The target is an SRPBCC domain-containing protein from Bacteroidota.

Target sequence: MKEKFVIQVLLKTSAKVLESKISTPAGLGEWFCEDVNEREGHYFFKWDNHEEKAALLAHKPFQFIRFKWSEDEENNLDTFFEIATEKDALTSNITLVITDFSYPEDKDNSVMMWEQQIVKLRRLIGS

Starting minibinder sequence: MASIEVSGRKDPDGNEYARATITVDGETVIKTFEREDYDSLEEAIEAALERAIEKMEELLAER

Backbone model:
Amino acid sequence: MKEKFVIQVLLKTSAKVLESKISTPAGLGEWFCEDVNEREGHYFFKWDNHEEKAALLAHKPFQFIRFKWSEDEENNLDTFFEIATEKDALTSNITLVITDFSYPEDKDNSVMMWEQQIVKLRRLIGS
Amino acid sequence: MASIEVSGRKDPDGNEYARATITVDGETVIKTFEREDYDSLEEAIEAALERAIEKMEELLAER
Repeated sequence: MKEKFVIQVLLKTSAKVLESKISTPAGLGEWFCEDVNEREGHYFFKWDNHEEKAALLAHKPFQFIRFKWSEDEENNLDTFFEIATEKDALTSNITLVITDFSYPEDKDNSVMMWEQQIVKLRRLIGS
Repeated sequence: MASIEVSGRKDPDGNEYARATITVDGETVIKTFEREDYDSLEEAIEAALERAIEKMEELLAER
């Protein structure tokens, strides 16, 4: 059974800049993967010679965007992955909140992959 | 089962950071603290410890 994990990272960026990078195919293709194509709510994320399909489950601008991997849907797994933002009312800081699911034996690798992607995002936005 | 792990780490570019991993009954929360946001890696680790304890308490209260 896949288990939920949450990654929280403090970013020094504007909400507008961050939203443009997490909620659009072009933005996601700059840090999350190498290229993203979207068609009618179906997202095709590409790495090297590898492509993964996900469905958009929900998007609330400046709050979160949530997806379902097609592989998990095909296997009837009750999962999702989500990129969310939380704004500090008193500062310019934004907390990036990633929610994802993995088998226990894969969790360390999944976290490391997200951390590598987040490094790219921080570099992209100058955070 | 409940646990906290805090460690200093380096990303692929060699930048240091602190990671806090909080696990309660199979639910895991990871918090990262970039070295550059603190005076030292030690201070980032201290922040990671403080936030991890607070998060552990929050998760336990939700049960």

All structures and outcomes here are computed predictions, and none has been checked by experiment.

## Round 1: T23V

What does the substitution T23V do to binding?

Result: It leaves predicted binding about unchanged. Position 23 lies on the binder's second strand, where neither threonine nor the similarly sized valine keeps a steady contact with the target. The starting design remains the template, the best design so far and the basis for the next round.

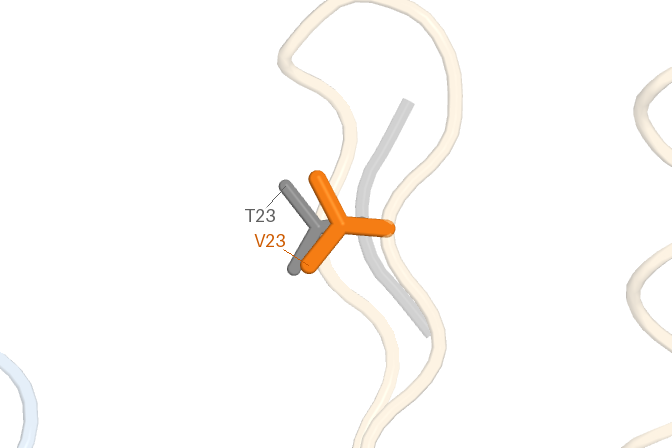
T23V is shown with the old side chain gray and the new one orange; target residues, blue in close-ups, are too distant to appear here. In every panel, a dashed line is a polar contact in that particular model; the text counts only contacts that most of the models share.

## Round 2: T28K and I30M

What happens to binding when the binder carries T28K and I30M?

Result: Predicted binding deteriorates, and the template stays. In the template, Thr28 and Ile30 sit on the third strand, which pairs through backbone hydrogen bonds with the target's Lys4, Val6 and Gln8. Both side chains also rest on target Phe5. The variant cannot be placed confidently on the target, and either substitution could be responsible.

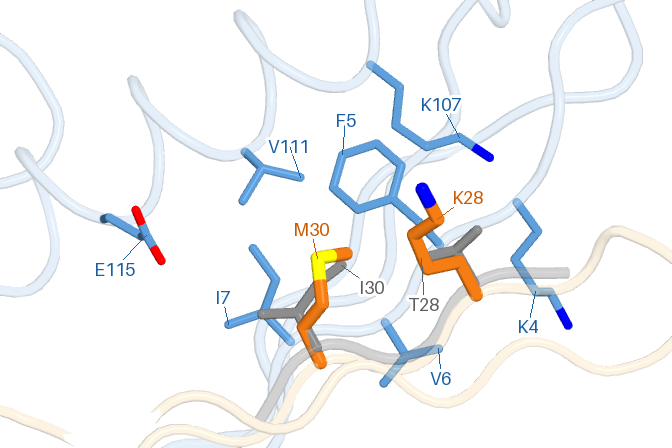
T28K and I30M are shown with target residues including Phe5, Val6, Ile7 and Lys107.

## Round 3: G26K

Does G26K make a better or a worse binder?

Result: A better binder, by prediction. Gly26, in a binder loop, only grazes the target's Glu3, Lys4 and Lys107. Lysine supplies a side chain that lies against Glu3, and its positive charge may suit that acidic neighbour, although no salt bridge appears. G26K joins the template.

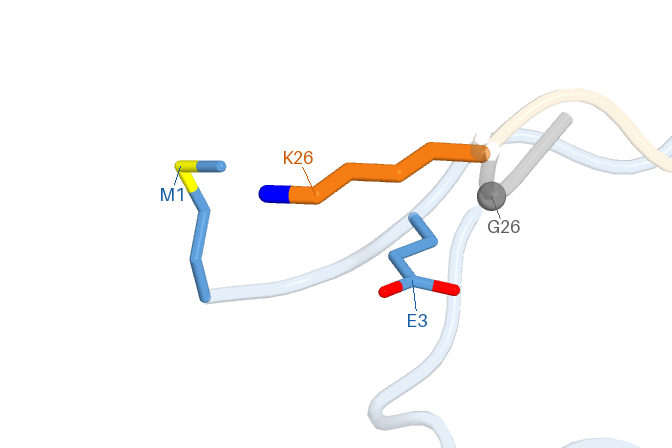
G26K is shown with target Met1 and Glu3.

## Round 4: P12M

Does P12M weaken or strengthen the association with the target?

Result: It strengthens the modelled association. In the current template, the loop residue Pro12 just brushes target Gln116 and Val119. Methionine settles against Gln116 and Lys120, probably because its longer, flexible side chain can reach along this target helix. P12M is carried forward.

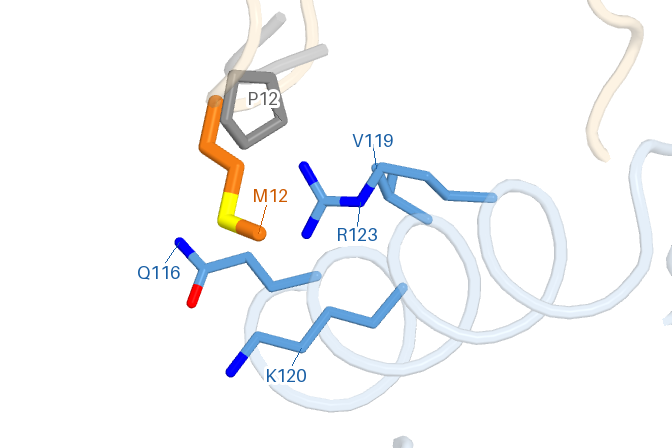
P12M is shown with target Gln116, Val119, Lys120 and Arg123.

## Round 5: I30L and K55S

What is the impact of I30L and K55S on binding?

Result: Strongly negative in the prediction, so both are dropped. Binder Leu30 keeps isoleucine's backbone bonds and its contacts with target Phe5, Ile7 and Val111. On the binder's helix, Ser55 loses lysine's faint touch on target Gln8.

Elsewhere, the strand pairing gains a hydrogen bond, while binder Met12 parts from target Lys120 and binder Tyr17 loses its hydrogen bond to target Glu115. Leucine's different branching may shift the fit, but its effect cannot be separated from that of K55S.

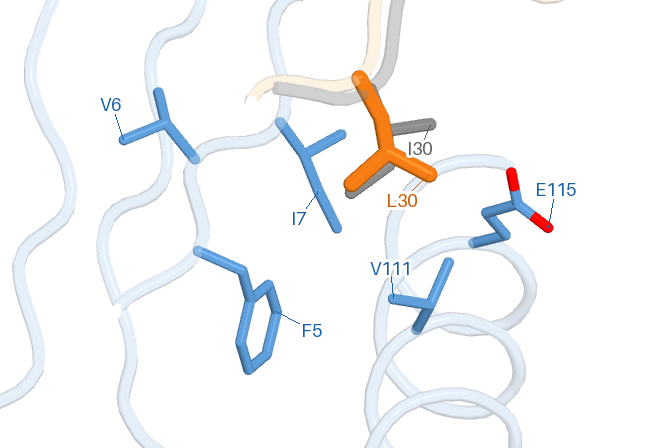
I30L is shown with target Phe5, Val6, Ile7, Val111 and Glu115.

## Round 6: T28W

What does T28W do to binding?

Result: It is predicted to impair binding severely. The template's Thr28 nestles against target Phe5 and Lys107 and forms a hydrogen bond with that lysine. With tryptophan, no reliable bound arrangement emerges, suggesting that the large, rigid ring does not fit. The template keeps threonine.

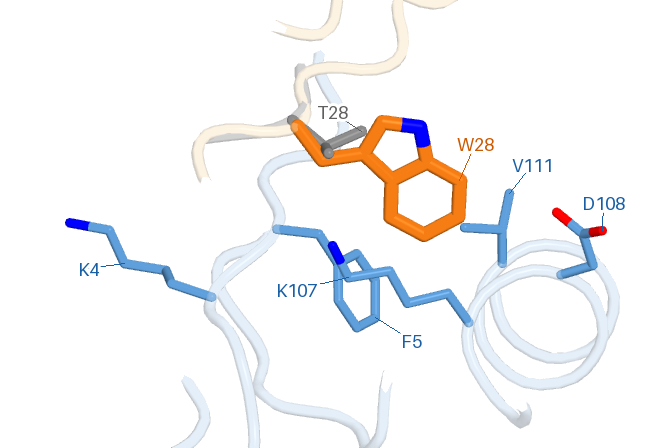
T28W is shown with target Lys4, Phe5, Lys107, Asp108 and Val111.

## Round 7: V29T

What happens to binding when the binder carries V29T?

Result: Predicted binding stays level, and the template is unchanged. Valine and threonine at this third-strand position both only skim target Val6 and Gln8, which may be why the added hydroxyl matters little.

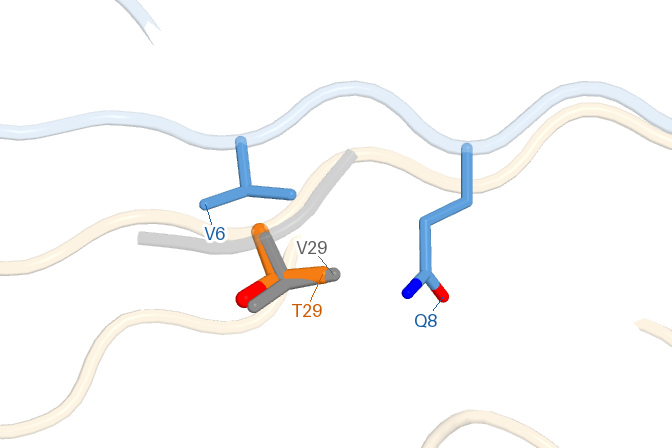
V29T is shown with target Val6 and Gln8.

## Round 8: R19Y and T28W

Do R19Y and T28W together make a better or a worse binder?

Result: A far worse binder, as computed, and neither is kept. The pair removes Arg19, which forms a salt bridge from the binder's second strand to target Glu115, along with the threonine beside target Phe5 and Lys107. The binder's placement becomes uncertain. T28W does that on its own, so this round says little about tyrosine at position 19.

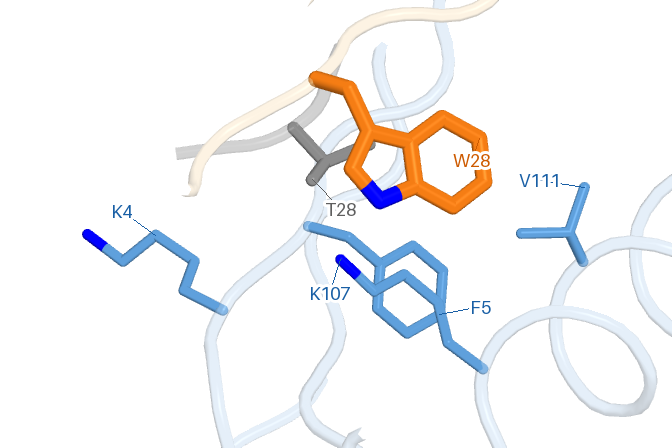
T28W is shown with target Lys4, Phe5, Lys107 and Val111.

## Round 9: R19K and T32I

Do R19K and T32I weaken or strengthen the association?

Result: They strengthen the predicted association greatly. Binder Lys19 preserves the salt bridge to target Glu115 and also lies against that residue. On the binder's third strand, Ile32 retains threonine's backbone bond to target Gln8 and adds a hydrophobic contact with Val9.

The added packing plausibly outweighs the losses, which include the hydrogen bond from binder Tyr17 to Glu115. This round alone cannot divide the credit, and both substitutions enter the template.

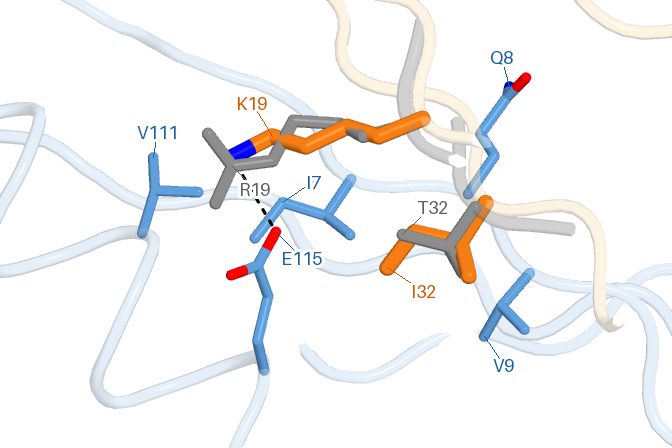
R19K and T32I are shown with target Ile7, Gln8, Val9, Val111 and Glu115.

## Round 10: T28K and E34M

How do T28K and E34M affect binding?

Result: Very negatively, according to the prediction. Binder Lys28 trades threonine's hydrogen bond to target Lys107 for a salt bridge with Asp108. Further along the binder strand, Met34 touches target Val119 and Arg122 but gives up glutamate's salt bridge to the arginine.

Meanwhile, binder Asp11 and Met12 lose contact with Val119, and Met12 also leaves target Lys120. These losses along the helix may outweigh the new contacts, though neither substitution can be blamed alone. The template stands.

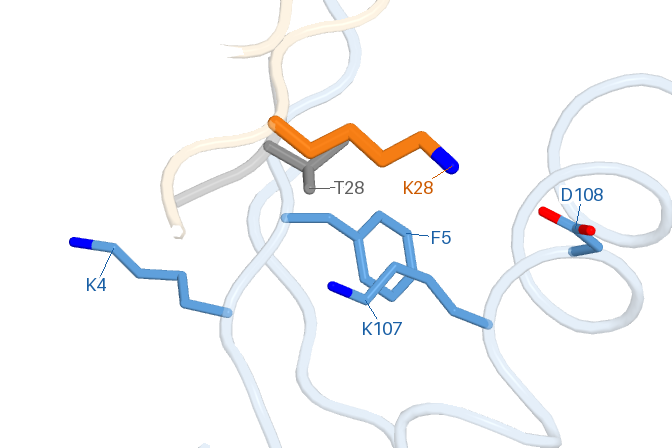
T28K is shown with target Lys4, Phe5, Lys107 and Asp108.

## Round 11: E34Y

What does E34Y do to binding?

Result: It enhances predicted binding. Binder Glu34 lies against target Arg122 and forms a salt bridge with it. Tyrosine loses the charge pairing but stays against the arginine and also reaches target Val9. A broad aromatic ring seems to cover this partly nonpolar patch better than a carboxylate does. E34Y joins the template.

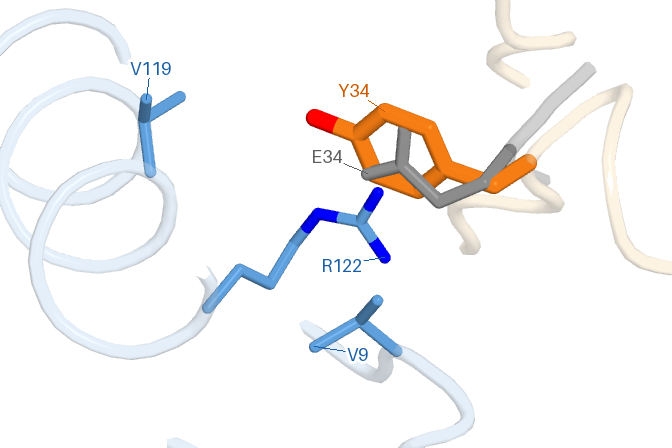
E34Y is shown with target Val9, Val119 and Arg122.

## Round 12: E27V

What happens to binding when the binder carries E27V?

Result: Binding is expected to stay level. Glu27, on the binder's third strand, makes only glancing contact with target Lys4, and so does valine. Despite the opposite charges of glutamate and lysine, there is no salt bridge to lose. The template keeps Glu27.

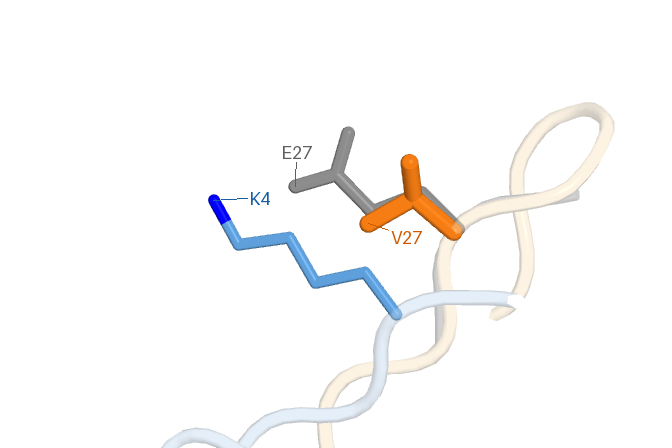
E27V is shown with target Lys4.

## Round 13: Y34D

Does Y34D make a better or a worse binder?

Result: A worse binder, in the prediction. Aspartate restores a salt bridge to target Arg122 but loses tyrosine's contact with target Val9. Both acidic residues have now fared worse than tyrosine, suggesting that covering this patch matters more than matching its charge. Tyr34 stays in the template.

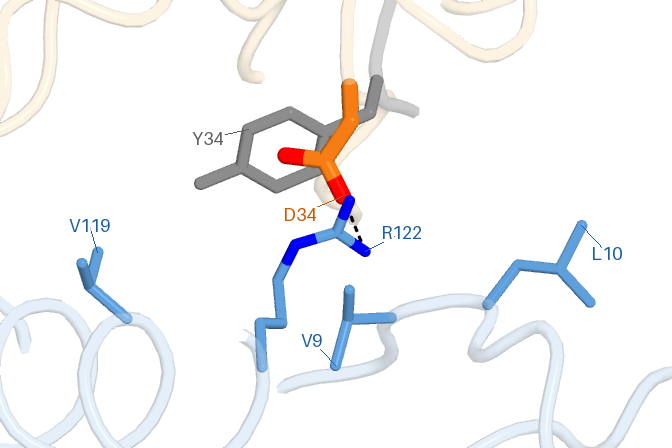
Y34D is shown with target Val9, Leu10, Val119 and Arg122.

## Round 14: K31S

Does K31S weaken or strengthen the association?

Result: It is predicted to do neither, and is not kept. On the binder's third strand, serine preserves lysine's hydrogen bond to target Gln8 but no longer lies against it. Nearby changes may cancel out: binder Phe33 meets target Leu10, for example, while binder Tyr34 leaves target Val9.

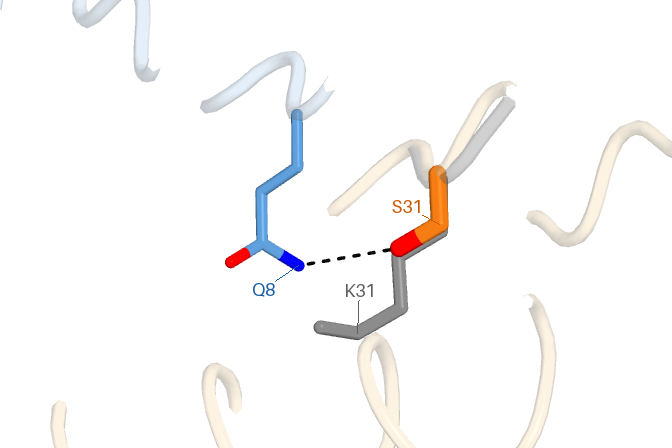
K31S is shown with target Gln8.

## Round 15: I32T

What is the impact of I32T on binding?

Result: Negative, as modelled. This reversal isolates one half of round 9 and supports a contribution from binder Ile32. Threonine keeps the backbone bond to target Gln8 and here also touches Val9, so the contacts alone do not explain the drop. The larger, wholly nonpolar isoleucine side chain probably suits valine better, and the template retains it.

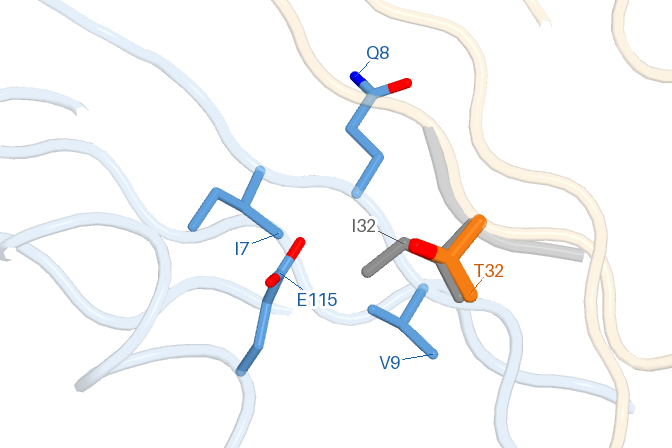
I32T is shown with target Ile7, Gln8, Val9 and Glu115.

## Round 16: D37S

What does D37S do to binding?

Result: It leaves computed binding much the same. Asp37, in a binder loop, forms a salt bridge with target Lys12, whereas serine has no lasting target contact. A new salt bridge between binder Asp11 and target Arg122 may compensate, or the original may contribute little. The template is unchanged.

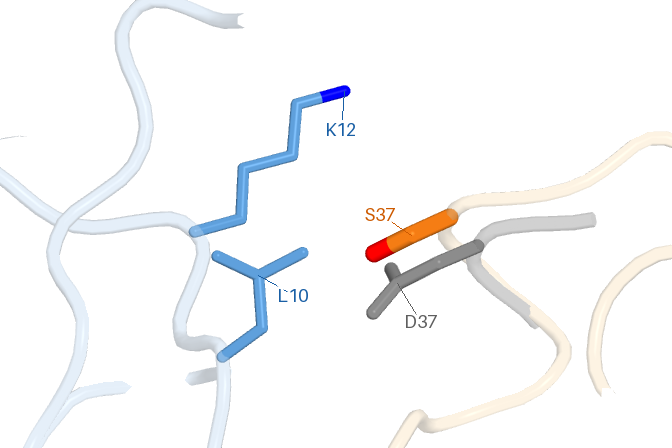
D37S is shown with target Leu10 and Lys12.

## Round 17: T28M

What happens to binding when the binder carries T28M?

Result: Predicted binding holds level, so the template keeps Thr28. Methionine loses the hydrogen bond to target Lys107, but rests on both Lys107 and Phe5 and maintains the backbone bond to Val6. The site thus appears to accept a longer side chain, perhaps because methionine can bend where tryptophan cannot.

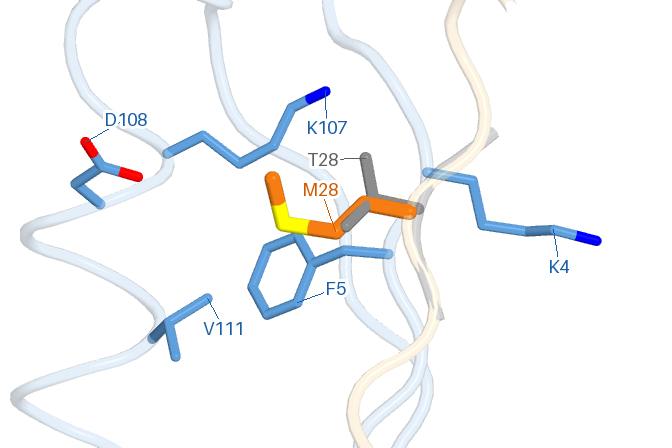
T28M is shown with target Lys4, Phe5, Lys107, Asp108 and Val111.

## Round 18: K26N and K31L

Do K26N and K31L make a better or a worse binder?

Result: Neither; predicted binding stays comparable, and the template stands. Binder Asn26 contacts target Glu3 as lysine does, hinting that positive charge is not essential there. Binder Leu31 stays against target Gln8 but lacks lysine's hydrogen bond, the reverse of the trade made by serine.

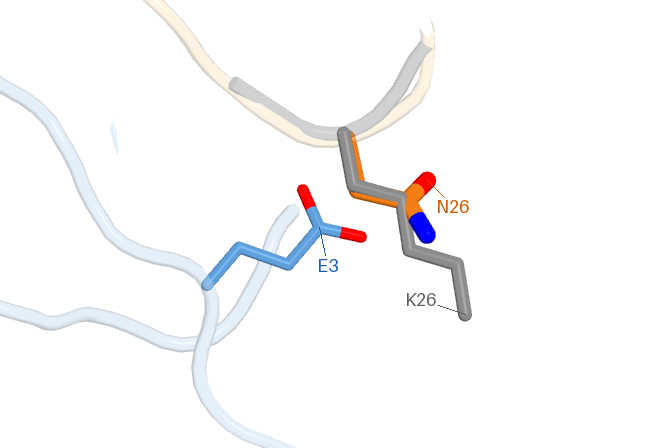
K26N is shown with target Glu3.

## Round 19: M12L and D37N

Do M12L and D37N weaken or strengthen the association?

Result: They do neither in the prediction, and are not adopted. Binder Met12 spans target Gln116, Val119 and Lys120, while leucine only grazes Gln116. Binder Asn37 still touches target Lys12 but loses the salt bridge. Binder Asp11 again pairs with target Arg122, which may offset these losses, though the contacts do not fully explain the result.

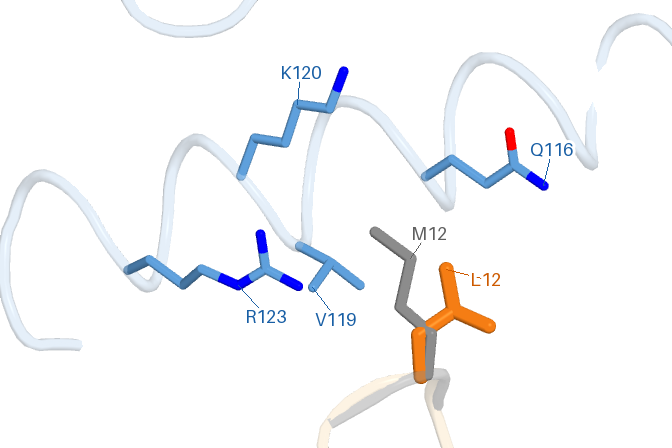
M12L is shown with target Gln116, Val119, Lys120 and Arg123.

## The final design

The best design is the template from round 11, carrying P12M, R19K, G26K, T32I and E34Y. It is predicted to bind far better than the starting design, and its interface is modelled with confidence.

Final sequence: MASIEVSGRKDMDGNEYAKATITVDKETVIKIFYREDYDSLEEAIEAALERAIEKMEELLAER

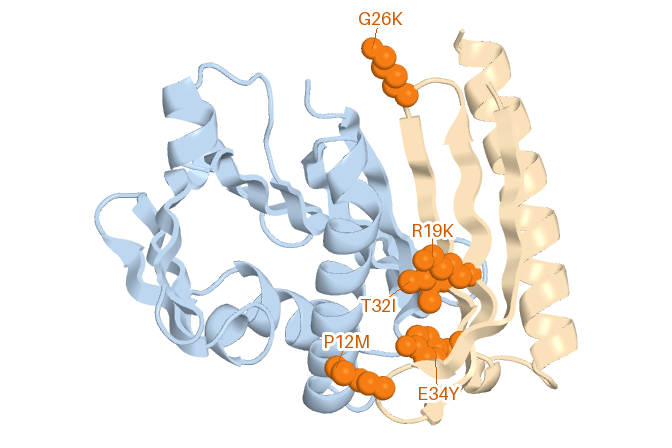
The final complex shows the target in pale blue and the binder in pale orange, with side chains that differ from the start as orange spheres.

## What this target wants

The predictions favor a binder that pairs its strand with the target's, using backbone hydrogen bonds from binder positions 28, 30 and 32 to target Val6 and Gln8. Along that strand they favor nonpolar coverage: isoleucine at 32 against target Val9, and tyrosine at 34 across Val9 and Arg122. Isoleucine at 30, against target Ile7 and Val111, is the safest choice, although its replacements are only tested alongside other substitutions. Position 28 accepts threonine or methionine.

Around the strand, they favor methionine over proline at binder position 12, reaching the target helix, and a side chain at 26 that can meet target Glu3. Lysine at 19 maintains the salt bridge to target Glu115, though its advantage over arginine is not isolated. Binder positions 23, 27, 29, 31 and 37 tolerate the substitutions tried.

The predictions argue most clearly against tryptophan at 28, and also against threonine at 32 and acidic residues at 34. Lysine at 28 is suspect, since both pairs containing it fare worse. A new salt bridge is no assurance of better predicted binding when it comes at the cost of packing.